The surface covered by the binder in this series was mostly a stretch of beta strands and loops, with a helix along one side, where aromatic and other nonpolar side chains lay among charged ones. It belonged to a GNAT family N-acetyltransferase from Gammaproteobacteria, and the binder was an 87-residue miniprotein. All structures and binding outcomes here were computational estimates, and none was measured.

Target sequence: MEIQKVTPTDLEAVMVLVKEVSEVDVLPLFSLQGQKEYKERVLPDLTKAFDEERFLAIKAVSDGKLLGFAALRDGNYLTHLFVSKSSQGLGVGRQLLHFLLNATEAKEVSLRSSVNAVGFYERHDFVATGEEADFNGIRFVPMTLVQSE

Starting binder: GETRVAKFKRLYDELKDLRRKLIIQARRRGEKLDKELKSIFAKADVHLFYIRREGGYDEVDDNKPVLDEFIASLKGAIAIAKRKLAQ

Predicted starting complex, target first:
Amino acid sequence: MEIQKVTPTDLEAVMVLVKEVSEVDVLPLFSLQGQKEYKERVLPDLTKAFDEERFLAIKAVSDGKLLGFAALRDGNYLTHLFVSKSSQGLGVGRQLLHFLLNATEAKEVSLRSSVNAVGFYERHDFVATGEEADFNGIRFVPMTLVQSE
Amino acid sequence: GETRVAKFKRLYDELKDLRRKLIIQARRRGEKLDKELKSIFAKADVHLFYIRREGGYDEVDDNKPVLDEFIASLKGAIAIAKRKLAQ
Repeated sequence: MEIQKVTPTDLEAVMVLVKEVSEVDVLPLFSLQGQKEYKERVLPDLTKAFDEERFLAIKAVSDGKLLGFAALRDGNYLTHLFVSKSSQGLGVGRQLLHFLLNATEAKEVSLRSSVNAVGFYERHDFVATGEEADFNGIRFVPMTLVQSE
Repeated sequence: GETRVAKFKRLYDELKDLRRKLIIQARRRGEKLDKELKSIFAKADVHLFYIRREGGYDEVDDNKPVLDEFIASLKGAIAIAKRKLAQ
């Protein structure tokens, strides 16, 4: 497995991966309003993560297969962390997260976790900085990691 | 002197620094942030979200009365955060 920066030609495959994982792991947790908001606003915003001026966007690949995608905005905000269903439980998410955290000098990194991913982020030393919230039917927990040094 | 927008930014940055210290403290103690801290941090983020929707610090109208409400809210949040940090 290798972790690499994305290129523009990766966008379609990354969009498919994010959509497929979202349909199984994320959308079922939302109201119908939240599902609509996610599909109309959140999913299309993925293209913004390919702007190298603001984002470090990376993929995990093995034998030509896309295993996962992650993106860090402005060095301090994790906007995406997605692992294909077939590759979950193999440490891909951890490796993507560590790559991003090691690539930034920011004193803290924040995110909005899906409610089912809070445990994953807590195991990586993220702390919830708010209770579960709802924005237009999208449920999330705000979390922050303070990086020592 | 200081505009309402500049005062908001200064207070928000101060609260963010206190949040960082509280997170470090909570980690050292093996604790989560309590509900009161989560409430004040989430409210501050809602205030910042309003300002970002108005065009950010450079474009938000300094004369909007709601900025006085946000400033008062941040001052209260800072006082709570300082008290919790001292415990």

At the start, the binder's first helix lay against target Glu108, Thr129 and Val146, while its second ran from the target's loop around Gly130 to Phe135. Each candidate was made from the working design, the best so far, and compared with it.

## Candidate 1: positions 19 and 45

Mutating arginine 19 to asparagine and aspartate 45 to glutamate was predicted to boost binding. In the first helix, Asn19 gave up arginine's salt bridge with target Glu108, stayed against Thr129 and gained a hydrogen bond to Thr144. In the second, binder Asp45 had lacked a steady partner, whereas the longer glutamate hydrogen-bonded to target Tyr77 and rested against Phe140 and Pro142. The whole binder also shifted, and neither mutation could be credited alone. Both were carried forward.

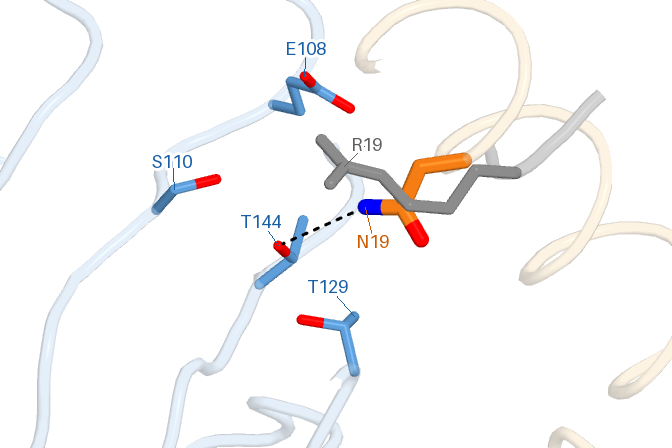
Arginine 19 (gray) to asparagine (orange), with target Glu108, Thr129 and Thr144 in blue. Each close-up shows one of several predicted models, with close polar atoms joined by dashes; only those that persist from model to model count as bonds in the text.

## Candidate 2: position 50

Tyrosine 50 to phenylalanine left predicted binding about the same and was not kept. Either ring lay against target Phe135, suggesting that the hydroxyl added little. The hydrogen bonds from binder Asn19 and Glu45 disappeared, as did a salt bridge to target Arg54, at no evident cost.

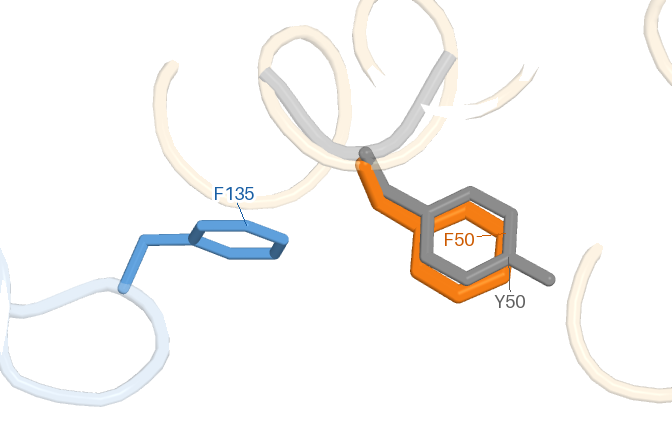
Tyrosine 50 to phenylalanine, beside target Phe135.

## Candidate 3: positions 41 and 48

With phenylalanine 41 to tyrosine and leucine 48 to tryptophan, the candidate came out far behind in the prediction and was dropped. Tyr41 kept its contact with target Thr129 and added Pro142. Leu48 had grazed target Tyr77, and Trp48 only brushed Arg112. Binder Asn19 and Glu45 lost their hydrogen bonds, but that had been harmless in candidate 2, so the contacts did not explain the large decline.

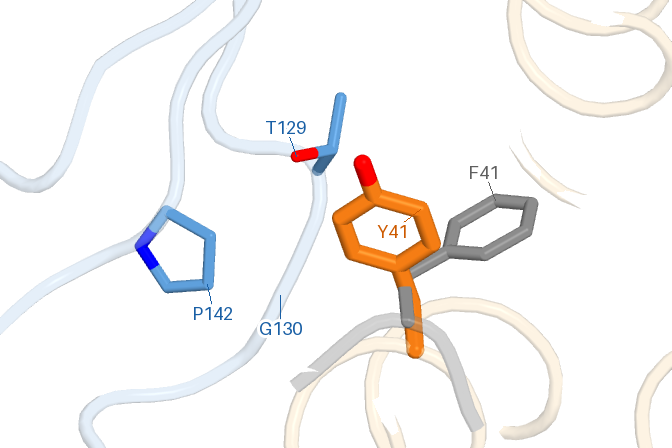
Phenylalanine 41 to tyrosine, with target Thr129, Gly130 and Pro142.

## Candidate 4: positions 16, 20 and 23

Lysine 16 to arginine, arginine 20 to tryptophan and isoleucine 23 to valine, all in the first helix, were together predicted to diminish binding sharply. Arg16 kept lysine's links to target Glu108 and Ser110 but traded a hydrogen bond with Thr144 for one with the Asn76 backbone. Trp20 met the same target residues as arginine had: Lys107, Glu108 and Val146. The smaller Val23 held on to target Val146 but lost Thr129 and Thr144. A rigid, bulky indole may have fitted poorly beside charged neighbors, though it was never tested alone. The working design stood.

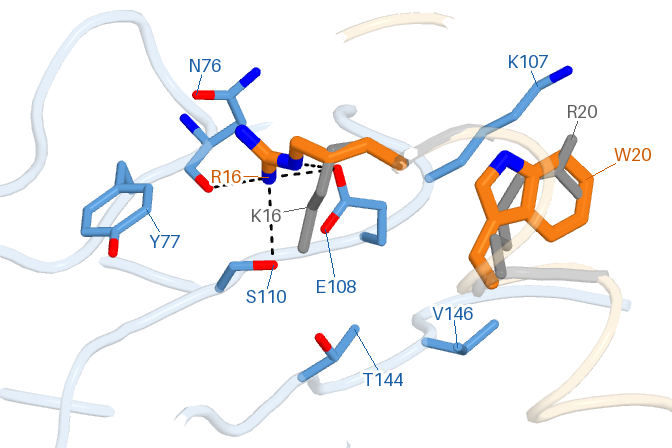
Arginine 20 to tryptophan and lysine 16 to arginine, with target Asn76, Lys107, Glu108, Ser110 and Val146.

## Candidate 5: position 58

Aspartate 58 to glutamate came out level in the prediction and was set aside. This binder loop residue had formed a salt bridge with target Arg54, which the longer side chain hardly touched. Apparently the bridge contributed little.

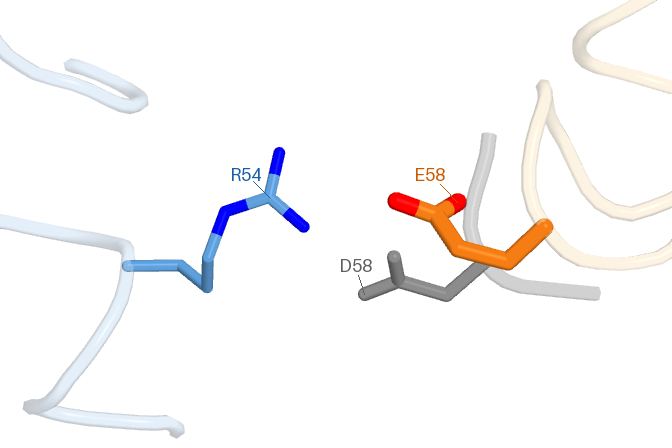
Aspartate 58 to glutamate, near target Arg54.

## Candidate 6: position 53

The candidate carrying arginine 53 to methionine was expected to be a stronger binder. In the second helix, Arg53 had made a salt bridge with target Glu37 but also sat close to the positive Arg41. Methionine kept a backbone hydrogen bond with that arginine and nestled among target Arg41, Val42, Asp45 and Phe135. Elsewhere, binder Arg27 gained a hydrogen bond to the backbone of target Asp125. Relief from charge repulsion plausibly outweighed the lost bridge, and Met53 joined the working design.

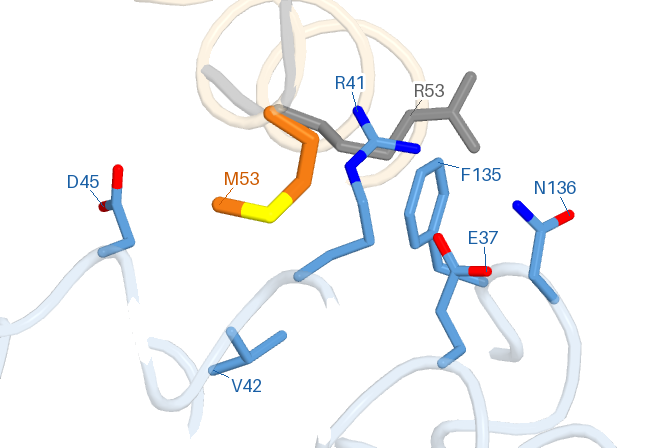
Arginine 53 to methionine, among target Glu37, Arg41, Val42, Asp45 and Phe135.

## Candidate 7: positions 35, 45 and 48

Combining lysine 35 to glutamate, glutamate 45 to phenylalanine and leucine 48 to tyrosine gave what was expected to be a far weaker binder. Previously, Lys35 had skimmed target Glu131, while Glu45 and Leu48 both touched target Tyr77. The candidate could not be placed reliably on the target, so its contacts were unknown. Two new rings might have crowded the area around Tyr77, echoing the enlargement of position 48 in candidate 3. None of the mutations was kept.

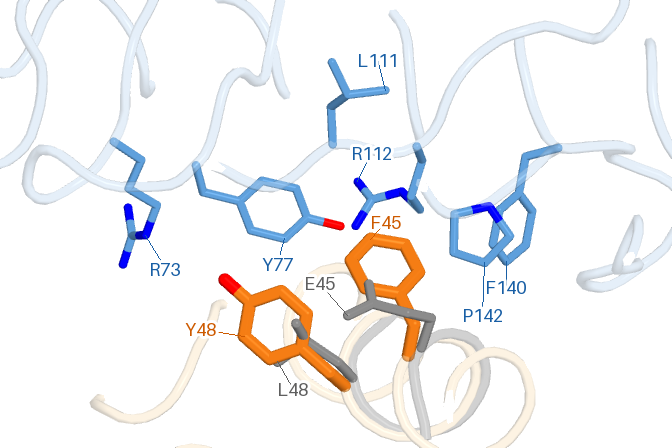
Glutamate 45 to phenylalanine and leucine 48 to tyrosine, laid onto the earlier design's pose near target Tyr77, Arg112, Phe140 and Pro142.

## Candidate 8: positions 19, 23 and 52

Asparagine 19 to glutamine, isoleucine 23 to valine and arginine 52 to glutamate together came out ahead in the prediction. Arg52 had pressed a positive charge against target Arg73, whereas Glu52 formed salt bridges with both Arg73 and Arg112. Gln19 stayed on target Thr129 and restored the Thr144 hydrogen bond that Asn19 had by then lost, while binder Lys16 gave up its own bond to that threonine. Val23 kept target Val127 and Val146 but no longer reached Thr129 or Thr144.

Turning repulsion into attraction at position 52 was an appealing explanation, although no candidate isolated it. All three mutations entered the working design.

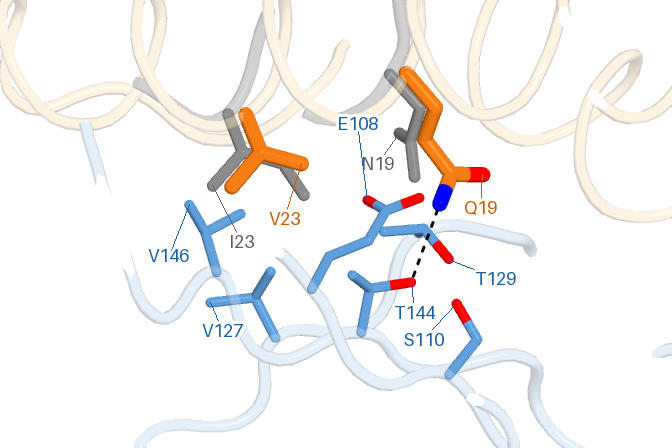
Isoleucine 23 to valine and asparagine 19 to glutamine, with target Val127, Thr129, Thr144 and Val146.

## Candidate 9: positions 16 and 42

Lysine 16 to arginine with alanine 42 to threonine made little predicted difference, and neither was kept. Arg16 retained the hydrogen bond to target Ser110 and added one to the Asn76 backbone, plus a salt bridge with Glu108. Thr42 exchanged alanine's packing against target Gly130 and Glu131 for a hydrogen bond to the Glu131 backbone. The new polar contacts may only have repaid the cost of displacing water.

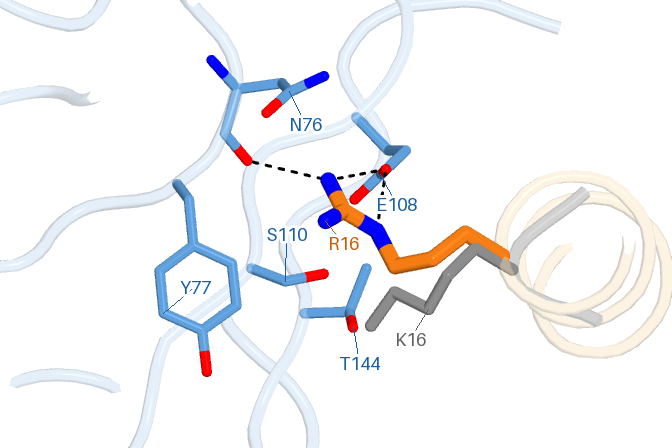
Lysine 16 to arginine, with target Asn76, Glu108 and Ser110.

## Candidate 10: position 38

Predicted binding held steady after mutating lysine 38 to alanine. Lysine had lain along target Thr129 and Gly130, with a hydrogen bond between its backbone and that of Glu131. Alanine simply sat against Gly130 and Glu131, so this target loop seemed not to need a long side chain. Lys38 remained.

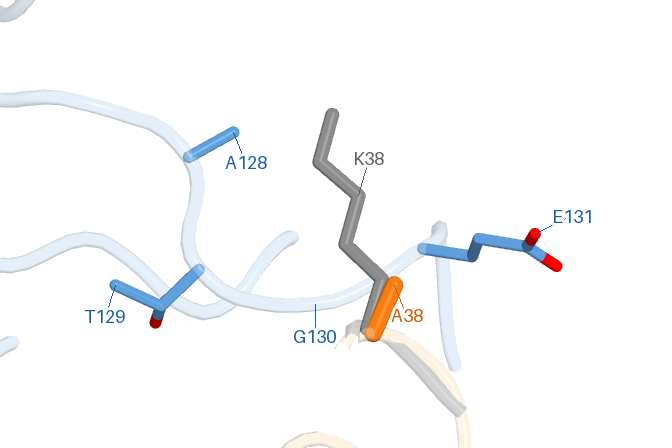
Lysine 38 to alanine, along the target loop from Ala128 to Glu131.

## Candidate 11: position 53

Methionine 53 to glutamine was expected to give a comparable binder, and methionine stayed. Glutamine kept the backbone hydrogen bond with target Arg41 and the contact with Phe135, replacing the remaining packing with a hydrogen bond to target Asp45. That two neutral side chains did similarly well suggested that candidate 6 owed more to removing the positive charge than to adding nonpolar surface.

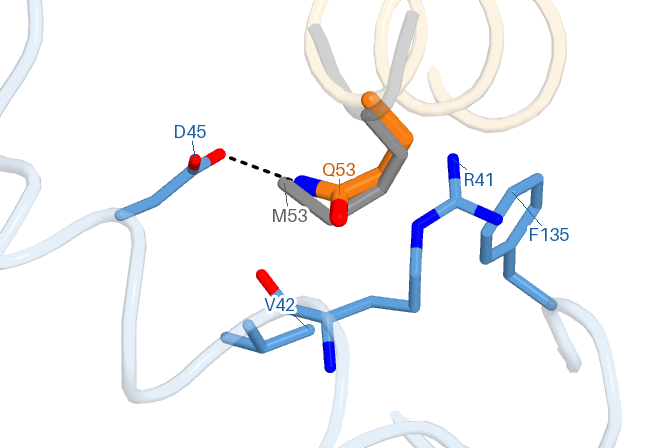
Methionine 53 to glutamine, among target Arg41, Val42, Asp45 and Phe135.

## Candidate 12: position 20

Arginine 20 to valine came out roughly even in the prediction and was not adopted. Valine still touched target Glu108 and Val146, but lost both the packing and the charge repulsion with Lys107. Those effects may have canceled.

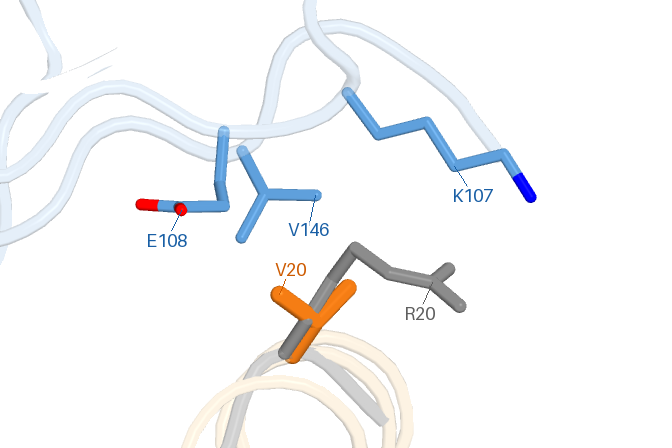
Arginine 20 to valine, with target Lys107, Glu108 and Val146.

## Candidate 13: position 46

Mutating valine 46 to methionine was predicted neither to boost nor to diminish binding. Both side chains rested on target Phe140, and methionine's extra reach to Ala133 brought no apparent benefit. Valine was retained.

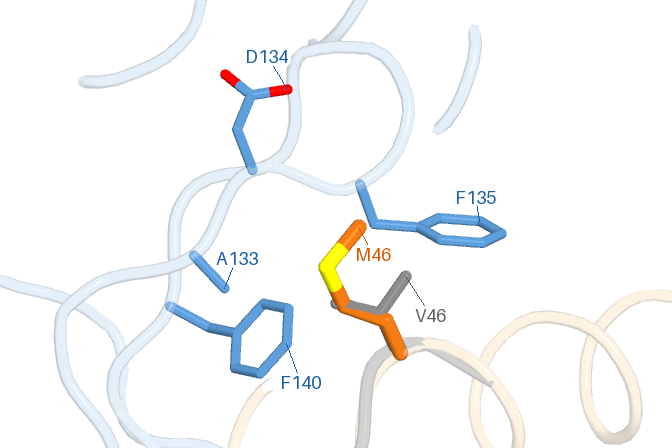
Valine 46 to methionine, near target Ala133 and Phe140.

## Candidate 14: positions 19, 28 and 45

Glutamine 19 to glutamate, arginine 28 to lysine and glutamate 45 to serine left the prediction essentially unchanged and were not kept. Glu19 added a hydrogen bond to target Thr129 alongside the one to Thr144, but brought its negative charge near Glu108. Position 28 had no steady contact either way. Ser45 lost the bond to target Tyr77 yet still touched Phe140 and Pro142, hinting that this packing mattered more.

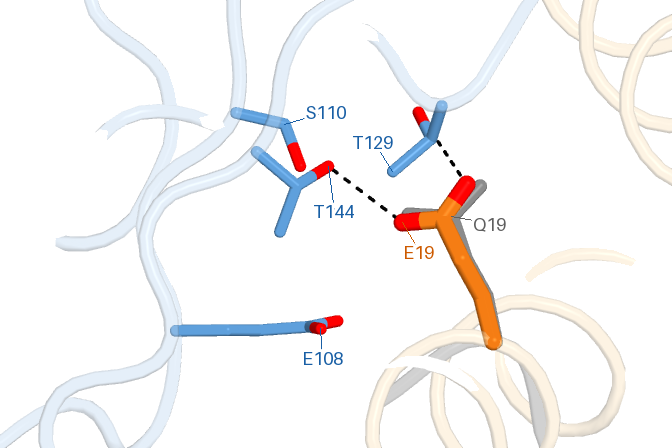
Glutamine 19 to glutamate, with target Glu108, Thr129 and Thr144.

## Candidate 15: position 41

With phenylalanine 41 to asparagine, the candidate was expected to bind about as well as the working design, which kept Phe41. Asparagine preserved the contact with target Thr129 and hydrogen-bonded to its backbone, while binder Gln19 gained a bond to the same residue. Polar contacts could apparently stand in for the ring.

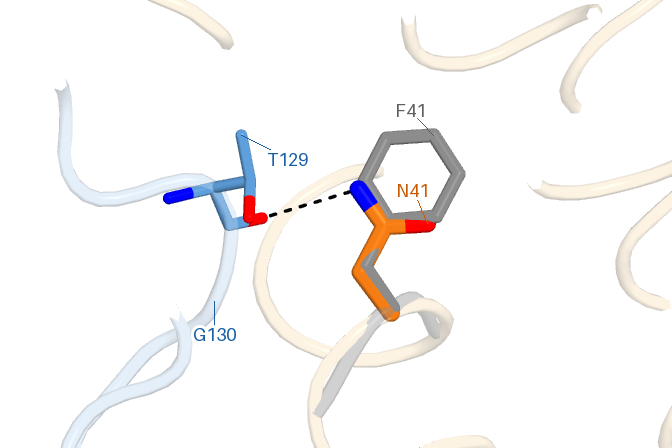
Phenylalanine 41 to asparagine, beside target Thr129 and Gly130.

## Candidate 16: position 39

Serine 39 to glutamate had no clear effect on predicted binding and was left out. Serine had only brushed target Glu131, and glutamate found no steady partner, as might be expected at the rim of an interface.

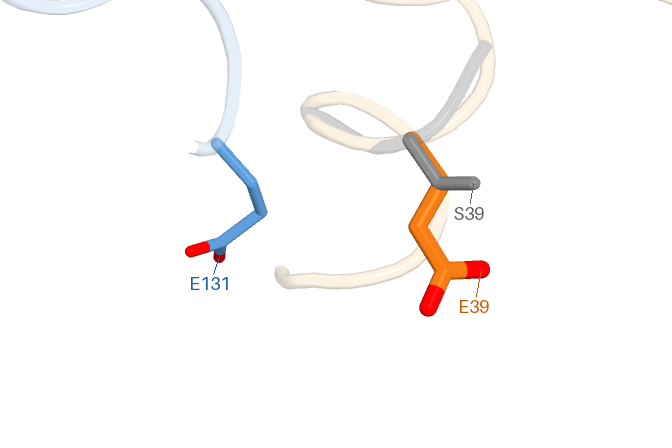
Serine 39 to glutamate, near target Glu131.

## Candidate 17: positions 28, 45 and 60

Arginine 28 to glutamate, glutamate 45 to serine and valine 60 to isoleucine came out about level in the prediction and were not carried forward. Positions 28 and 60 made no lasting target contact before or after. Ser45 again stayed against target Phe140 and Pro142, while both it and binder Leu48 lost touch with Tyr77, which suggested that those contacts were dispensable.

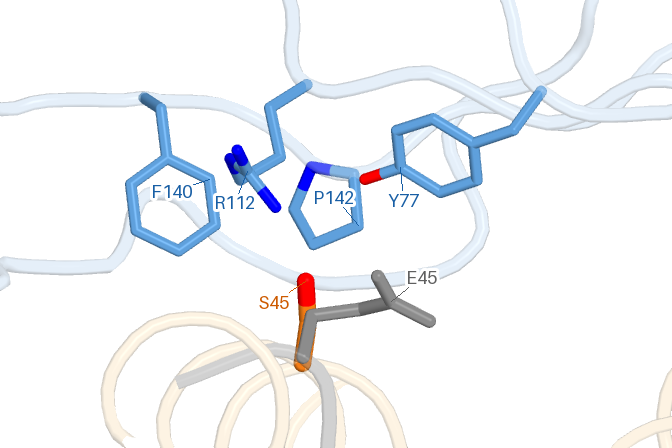
Glutamate 45 to serine, with target Tyr77, Phe140 and Pro142.

## Candidate 18: position 58

Aspartate 58 to valine was predicted to leave binding much as it was, so aspartate stayed. By then Asp58 only grazed target Arg54, and valine made no steady contact. As in candidate 5, this loop position seemed to matter little.

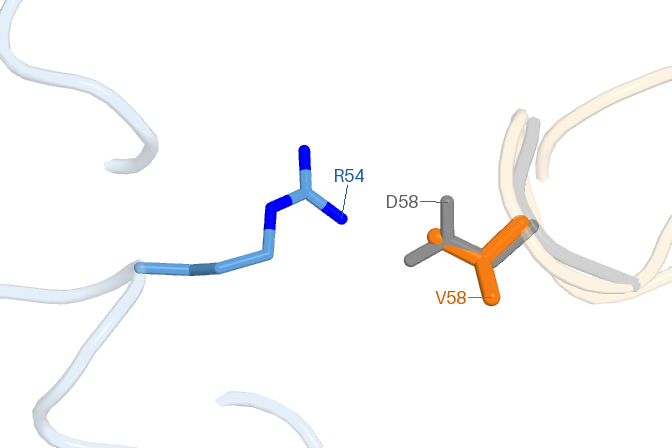
Aspartate 58 to valine, near target Arg54.

## What this target wanted

The best design overall was candidate 8, which had a confidently predicted interface and was expected to be a far stronger binder than the start. It carried arginine 19 to glutamine, isoleucine 23 to valine, aspartate 45 to glutamate, arginine 52 to glutamate and arginine 53 to methionine.

Final binder: GETRVAKFKRLYDELKDLQRKLVIQARRRGEKLDKELKSIFAKAEVHLFYIEMEGGYDEVDDNKPVLDEFIASLKGAIAIAKRKLAQ

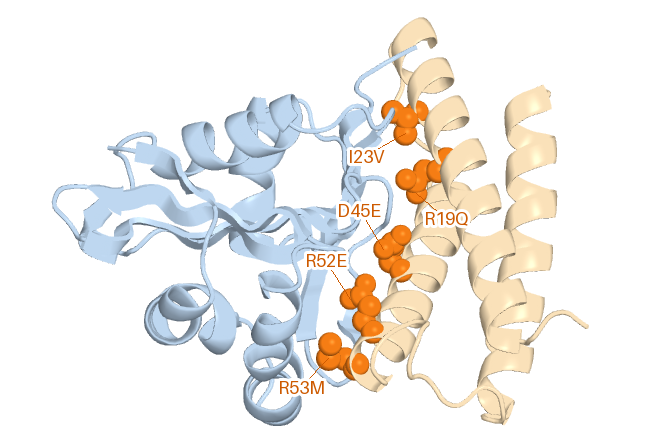
The final complex, with the target in pale blue, the binder in pale orange and side chains that differ from the start as orange spheres.

On the binder's second helix, the predictions favored side chains suited to the target's arginines: neutral methionine or glutamine at position 53 beside target Arg41 and, less certainly, glutamate at 52 facing target Arg73 and Arg112. Binder Val46, Phe49 and Tyr50 covered the nonpolar patch of target Phe135, Ile138 and Phe140, although Phe49 was never varied. Position 45 accepted glutamate or serine against target Phe140 and Pro142.

On the first helix, they favored a hydrogen-bonding residue such as glutamine at 19 facing target Thr144, with aliphatic side chains at 23 and 24 on target Val146. Extra polar contacts elsewhere brought little. The things to avoid were arginine at 53 and probably at 52, and new aromatic bulk at 20, 45 or 48. Such bulk appeared in every steep predicted decline, though always alongside other mutations.